The target was an antitoxin of the YwqK toxin-antitoxin family from Bacteroidota, possibly a single domain of the full protein. Its site consisted mainly of beta strands and neighbouring loops, with a mixture of hydrophobic, polar and charged side chains.

Target sequence: MASSIEYRQGKKHGLYRKWYEEGLLSFESEYLDGKQHGTARTWWRNGILRSESNFLNGVPNGVQKQWYSSGALFKKINLVNGKEQGLQQAWRRNGKLYINYEARNGRIFGLKRATLCYQLDDESLKLDEDE

The binder was a 116-residue nanobody, numbered sequentially along its chain.

Starting design: EVQLVESGGGLVQAGGSLGLSCSASGLQFSLYSMGWYRQAPGKQREFVARIWEDGMLFYADTVKGRFTISRDNAKNTVYLQMNSLKPEDTAVYYCSSVLNGHNLYWGQGTLVTVSS

Predicted structure:
């Protein structure tokens, strides 16, 4: 069995879980009367937490987090009623903060300098002409 | 305000190719993974392809080897190159910006019709 779902009166209610084939939990989410509510989590195959999301009446609301498979924090995002509101942060795998801005009512405030550090070495690959 | 605008849809013969693009505005594009989805008449919207902010890719089995997703962060644009098109690929194609696994924003869609 790769999943289990709780129902009440024909609607998802309680915990919805999924597992990897090897038996490790891959996904867990709380539901209230057919809608996601409270916390949802995913895990990497190595058992480390991959994401944590918060919902209110089926809408992402509150703090949202993601982690690299190493366990290092990747993103910390604040949402209100499905929209960015508050501090939005992202880190590289080495822990370097590269996104750090505040969103207020659809407007963005803060430094964009960190986004320039997200260039991959393969972006510098050159395609040599034959001569 | 956040806007996602798809373009490039149209009528194409089976076996042909078509390139879609989606321009994003009003968001920090490099924070988002981007996805393409499609909805055929009378069917539910289905996943097509996703590209993460670090360039990682994932495709639905029905399009692997035929479709290519890419992104240009400098232009705030995600692309879907569709080759070897089949009548079954006929659908309205939508782009979406994804944050922490949530499809937060959607485009209006662009129609692709593949005739036999």
């Amino acid at each position: 069995m790769a999943s289990s779902i709780e129902y009440r009166q024909g609607k998802k209610h309680g915990l919805y879980r999924k597992w990897y084939e090897e038996g490790l939990l891959s996904f867990e989410s709380e539901y209230l009367d057919g809608k996601q509510h409270g916390t949802a989590r995913t895990w990497w195959r190595n058992g480390i937490l991959r994401s944590e999301s918060n919902f209110l009446n089926g809408v992402p609301n509150g703090v949202q987090k993601q982690w690299y498979s190493s366990g290092a924090l990747f993103k910390k995002i604040n949402l209100v009623n499905g929209k960015e509101q508050g501090l939005q942060q992202a880190w590289r795998r080495n822990g370097k903060l590269y996104i750090n801005y505040e969103a207020r009512n659809g407007r963005i405030f803060g430094l964009k300098r960190a986004t320039l550090c997200y260039q991959l070495d393969d972006e510098s690959l050159k395609l040599d002409e034959d001569e | 305000e956040v806007q996602l605008v798809e373009s490039g849809g149209g009528l194409v013969q089976a076996g042909g190719s078509l390139g879609l693009s989606c321009s994003a505005s009003g968001l920090q594009f490099s924070l988002y993974s981007m996805g393409w989805y499609r909805q055929a008449p009378g069917k539910q919207r289905e996943f097509v392809a996703r590209i993460w902010e670090d360039g990682m890719l994932f495709y639905a089995d029905t399009v692997k080897g035929r479709f290519t997703i890419s992104r240009d962060n400098a232009k705030n644009t995600v692309y879907l190159q569709m080759n070897s098109l089949k009548p079954e690929d006929t659908a309205v194609y939508y782009c979406s910006s994804v944050l922490n696994g949530h499809n937060l924003y959607w485009g209006q869609g662009t129609l692709v019709t593949v005739s036999s």

All structures were predicted, and every binding outcome was computed from them rather than measured.

The first mutant changed leucine 99 to tyrosine in the binder's CDR3, where the leucine packed against the target's Ile77. The binder was predicted to hold the target far more loosely than the starting design did. No reliable binding arrangement emerged. A long ring ending in a hydroxyl probably fitted poorly where a compact aliphatic side chain had sat.

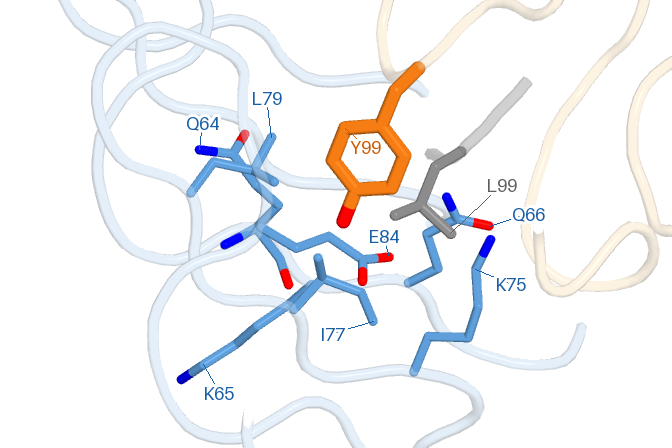
Leucine 99 to tyrosine near target Gln64, Ile77 and Leu79, with the old side chain gray, the new one orange and target residues blue. Only one of the repeated predictions is pictured each time, with dashes for its possible hydrogen bonds; the text goes by what most predictions agree on, which may be fewer bonds.

The binder was next altered by asparagine 100 to tyrosine. This CDR3 asparagine hydrogen-bonded to the target's Ser53 and lay against its Gln64 and Gln66. The modelled grip was greatly loosened, and the mutant could not be placed with confidence. Tyrosine can also hydrogen-bond, but its hydroxyl reaches much farther out, likely overshooting these polar neighbours.

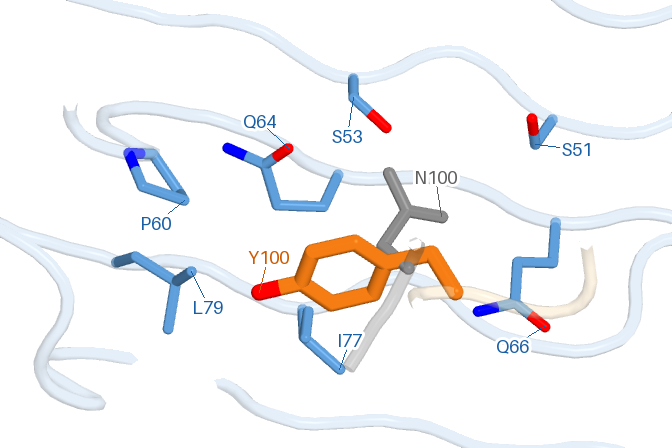
Asparagine 100 to tyrosine, with target Ser53, Gln64 and Gln66.

In CDR2, glutamate 53 to glutamine replaced a residue that formed a salt bridge with the target's Lys75. The mutation severely compromised predicted affinity and left the binding position uncertain. Glutamine has nearly the shape of glutamate without its charge, so the attraction to the lysine was probably what mattered.

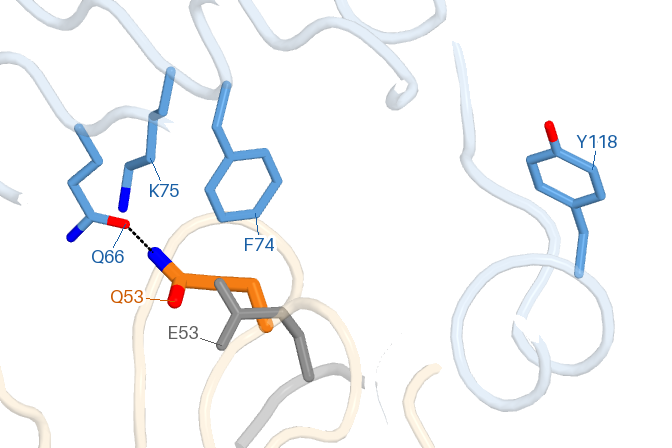
Glutamate 53 to glutamine, with target Phe74 and Lys75.

The binder's His102, in CDR3, hydrogen-bonded to the target's Ser53 and Gln64 and rested on its Phe55 and Pro60. After histidine 102 to methionine, the binder was expected to hold on about as tightly as before. Methionine packed against the same residues without the hydrogen bonds, while binder Asn100 traded its contact with Gln64 for a bond to the target's Lys65 backbone. Covering this patch seemed more important than bonding to it. The starting design remained the current lead.

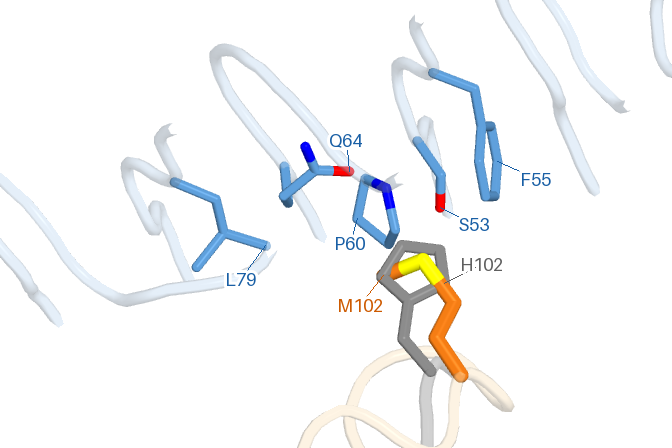
Histidine 102 to methionine, with target Ser53, Phe55, Pro60 and Gln64.

CDR1 was altered by glutamine 28 to tyrosine, at a position that leaned on the target's Tyr101. The computed grip was tightened, and this mutant became the current lead. The new ring touched the target's Ile99 as well as Tyr101, and the binder shifted, bringing its Leu99 against target Glu84. Better coverage of a largely nonpolar surface may have helped, although the shift could also have contributed.

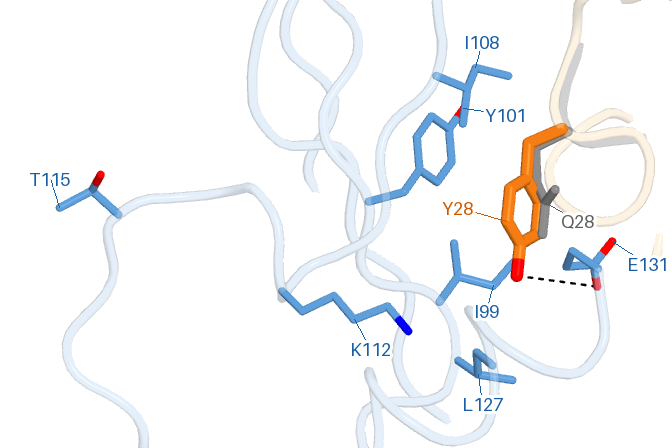
Glutamine 28 to tyrosine, with target Ile99, Tyr101 and Ile108.

Glycine 26 to threonine, also in CDR1, added a side chain where the binder only grazed the target's Gly106 and Ile108. The mutation boosted predicted affinity and joined Tyr28 in the current lead. Threonine hydrogen-bonded to the Gly106 backbone, and the binder moved again. Its Leu27 met target Glu84, its Leu99 moved from Glu84 to Gln64, and its Asn100 bonded to Gln66. Both Asn100 and His102 gave up their interactions with target Gln64. The benefit may have come from the new bond, a less flexible loop or the resettled interface.

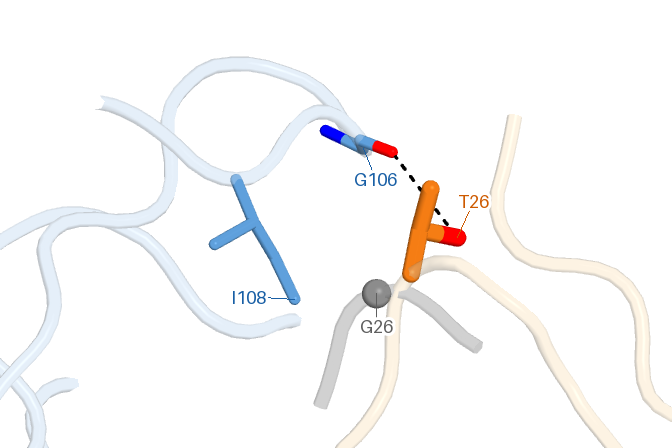
Glycine 26 to threonine, with target Gly106 and Ile108 and the old binder laid onto the new pose.

In the current lead, the CDR3 residue Leu104 packed on the target's Pro60 and Leu79 and made a backbone hydrogen bond with its Lys83. After leucine 104 to phenylalanine, the binder was predicted to hold on much more loosely. No convincing complex was obtained. Both side chains are hydrophobic, which suggested that the larger, flat ring was the wrong shape for this spot.

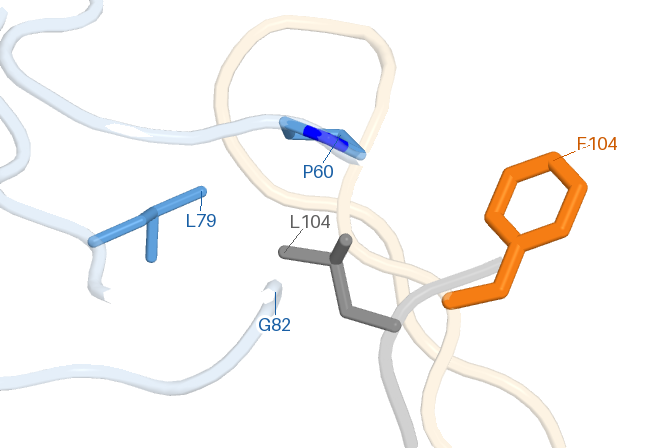
Leucine 104 to phenylalanine, laid onto the earlier pose beside target Pro60, Leu79 and Gly82.

The current lead was then altered by leucine 31 to aspartate. This CDR1 leucine nestled against the target's Ile77, Ile99 and Tyr101, with a backbone hydrogen bond to its Lys75. The expected grip was sharply loosened, with no dependable placement on the target. Despite the nearby lysine, a carboxylate would probably lose its water among these nonpolar groups and get little in return.

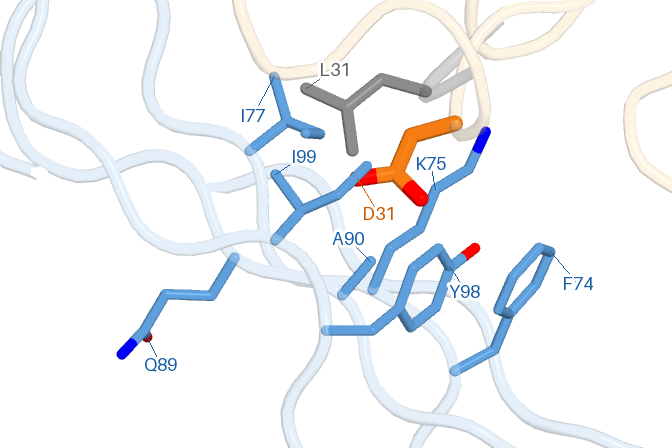
Leucine 31 to aspartate, laid onto the earlier pose beside target Lys75, Ile77 and Ile99.

Leucine 31 to tyrosine put an uncharged aromatic residue against the same target isoleucines and Tyr101. This mutation badly compromised computed affinity, and the binding arrangement was again unresolved. Together with the aspartate result, it suggested that the site needed both the greasy character and the moderate size of leucine.

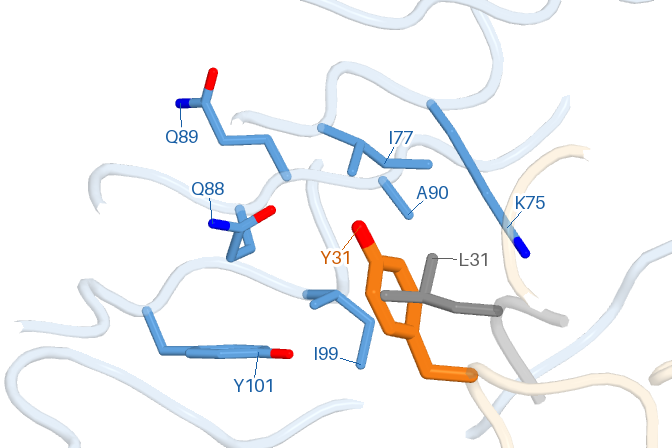
Leucine 31 to tyrosine, with target Lys75, Ile77, Ile99 and Tyr101.

Asparagine 100 to tyrosine was revisited in the current lead, where the asparagine now hydrogen-bonded to the target's Ser53 and Gln66. The mutant was modelled to hold on far more loosely, and its position could not be trusted. The shifts that followed the CDR1 mutations had apparently not made this polar site more welcoming to a large ring.

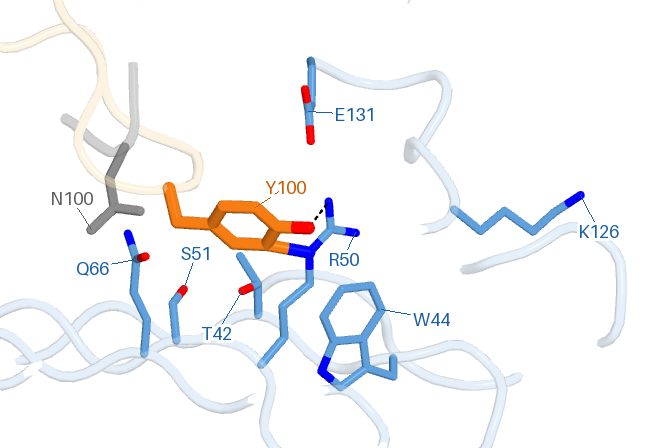
Asparagine 100 to tyrosine, with target Trp44, Ser51 and Gln66.

The binder was altered by glutamate 53 to lysine, reversing the charge that paired with the target's Lys75. Its predicted grip was greatly loosened, and no credible pose was found. The mutation removed the acid, as glutamine had, and would presumably also have set positive charges against each other.

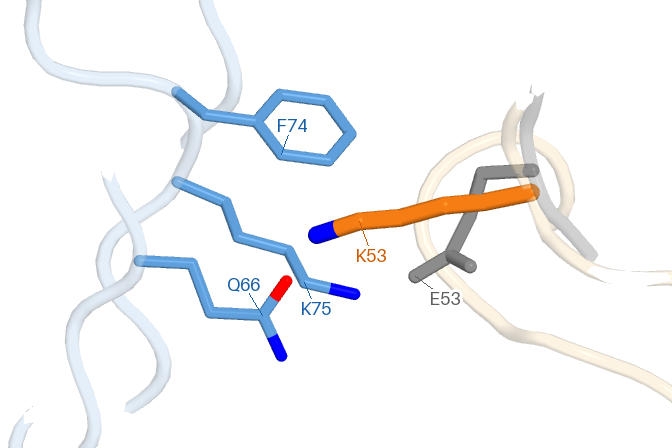
Glutamate 53 to lysine, laid onto the earlier pose beside target Phe74 and Lys75.

Tyrosine 28 to asparagine replaced the binder ring that now lay against the target's Tyr101 and Arg113. The mutation spared predicted affinity, and the current lead kept its tyrosine. Asparagine still touched Tyr101 and met target Lys112 in place of Arg113. Since a small polar residue did about as well, aromatic bulk seemed unnecessary here, and nonpolar coverage was at best a partial explanation for the earlier gain.

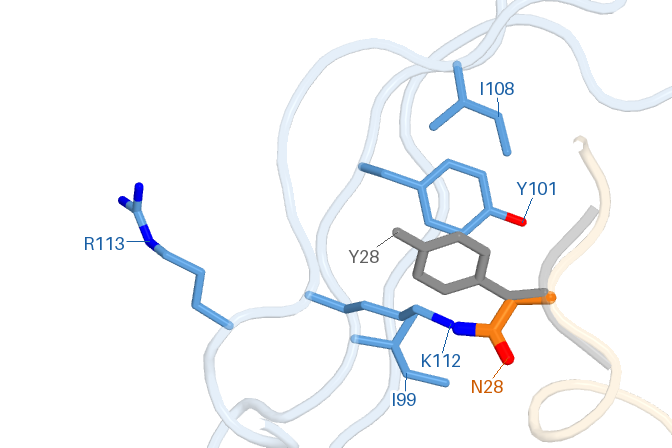
Tyrosine 28 to asparagine, with target Tyr101, Lys112 and Arg113.

Asparagine 100 to threonine exchanged the amide that bonded to the target's Ser53 and Gln66 for a short hydroxyl side chain. Afterwards, the binder was expected to hold on much more loosely than the current lead, and it had no well-defined position. Excess bulk could not explain this loss. More likely, neither threonine nor tyrosine reproduced the reach of an amide that can both donate and accept hydrogen bonds.

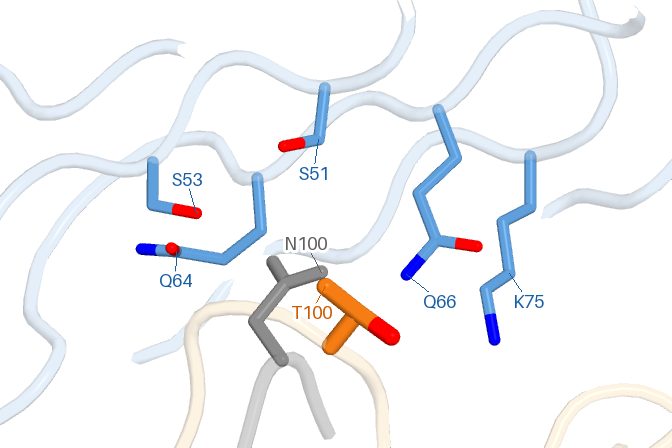
Asparagine 100 to threonine, laid onto the earlier pose beside target Ser53, Gln64 and Gln66.

CDR3 was altered by tyrosine 105 to glutamine. The tyrosine lay along the target's Lys83 and hydrogen-bonded to the backbone of its Glu84. The computed grip was loosened by a wide margin, leaving the complex in doubt. Glutamine is shorter and more flexible, and probably could not match a ring that covered the lysine while holding a hydroxyl in place.

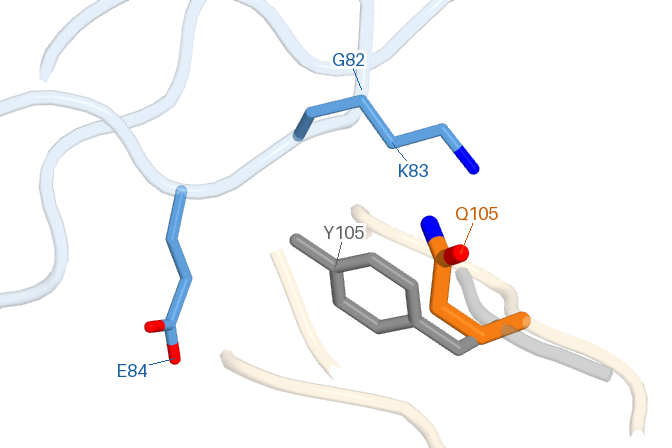
Tyrosine 105 to glutamine, laid onto the earlier pose beside target Gly82, Lys83 and Glu84.

Tyrosine 32 to histidine changed a CDR1 residue that hydrogen-bonded to the target's Glu84. The mutation heavily compromised modelled affinity. Histidine kept the bond, but the binder shifted and its Thr26 lost the bond to target Gly106. Binder Leu27 left Glu84, Leu99 returned there from Gln64, and Asn100 and His102 regained Gln64. This largely reversed the rearrangement seen with Thr26, so the shorter side chain may have reached its partner only by pulling the binder out of position.

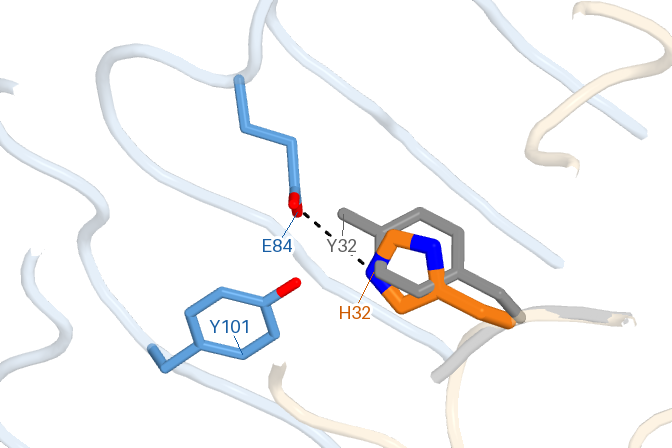
Tyrosine 32 to histidine, with target Glu84 and Tyr101 and the old binder laid onto the new pose.

Tyrosine 28 to valine put a small branched residue where the binder's ring met the target's Tyr101 and Arg113. The binder was predicted to hold on more tightly, and this mutant became the current lead, with Thr26 retained. Valine kept the Tyr101 contact and touched target Leu111 instead of Arg113. Asparagine had already suggested that the ring was dispensable, and valine perhaps added a snugger fit against nonpolar neighbours.

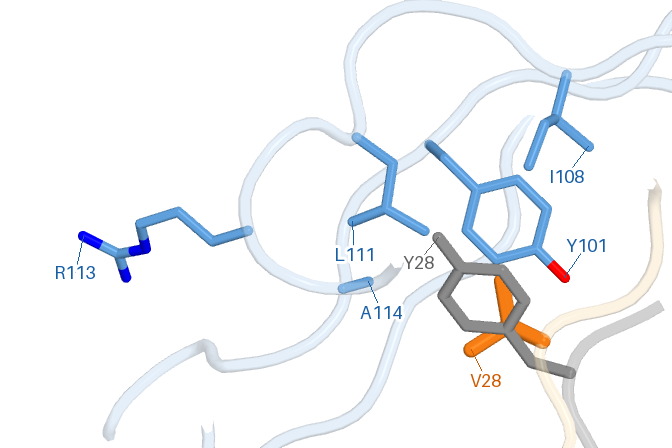
Tyrosine 28 to valine, with target Tyr101, Leu111 and Arg113.

The new lead was altered by glutamate 53 to proline. Here the glutamate packed against the target's Phe74 and Lys75 while keeping its salt bridge to the lysine. The expected grip was greatly loosened. Proline made no lasting contact with the target, and the binder shifted. Its Val2, Leu99 and Leu104 came away from target Gly106, Gln64 and Pro60, respectively, although His102 regained a bond to Gln64. As with glutamine and lysine, the missing negative charge was the likely cause, perhaps compounded by proline's rigid backbone.

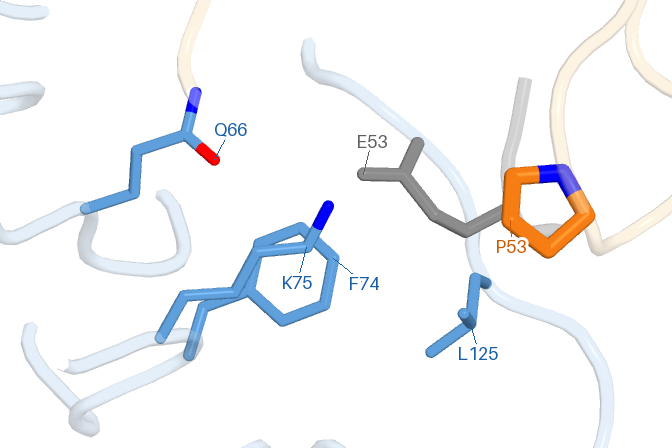
Glutamate 53 to proline, with target Gln66, Phe74 and Lys75.

Histidine 102 to glycine removed the binder side chain that rested on the target's Phe55 and Pro60. The mutation severely compromised predicted affinity, and no reliable complex resulted. Methionine had been tolerated here, so the probable cause was the uncovered hydrophobic patch, possibly together with a floppier CDR3.

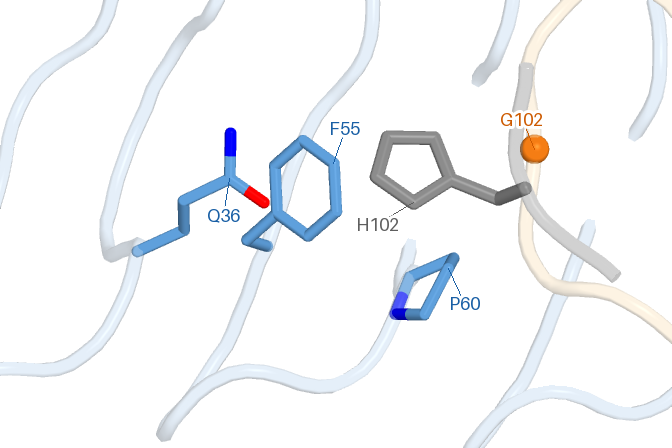
Histidine 102 to glycine, laid onto the earlier pose beside target Phe55 and Pro60.

The best design overall was the valine 28 mutant, which differed from the start by glycine 26 to threonine and glutamine 28 to valine. It was predicted to bind far better than the starting design, with moderate confidence in the modelled interface. Thr26 was no longer among its clear contacts, so that residue's value may not have rested on its hydrogen bond.

Final design: EVQLVESGGGLVQAGGSLGLSCSASTLVFSLYSMGWYRQAPGKQREFVARIWEDGMLFYADTVKGRFTISRDNAKNTVYLQMNSLKPEDTAVYYCSSVLNGHNLYWGQGTLVTVSS

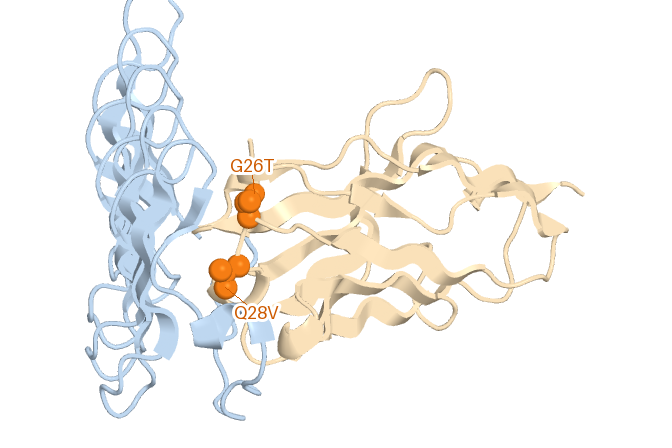
The final complex, with the target pale blue, the binder pale orange and the side chains that differ from the start as orange spheres.

The predictions favored a binder with medium-sized aliphatic side chains on the target's hydrophobic surface: Leu31 against Ile77, Ile99 and Tyr101, Leu99 against Ile77, and Leu104 against Pro60 and Leu79. Binder position 102 needed enough side chain to cover target Phe55 and Pro60, and histidine or methionine served. Among polar contacts, they favored binder Glu53 opposite target Lys75, Asn100 bonding to Ser53 and Gln66, Tyr32 reaching Glu84, and Tyr105 lying along Lys83. The gains came in CDR1, with threonine at 26 and valine at the tolerant position 28, beside target Tyr101 and Leu111. The predictions argued against aromatic rings in place of the interface leucines, an acid at 31, glycine at 102, loss of the negative charge at 53, and replacements that changed the reach of the hydrogen-bonding side chains at 32, 100 and 105.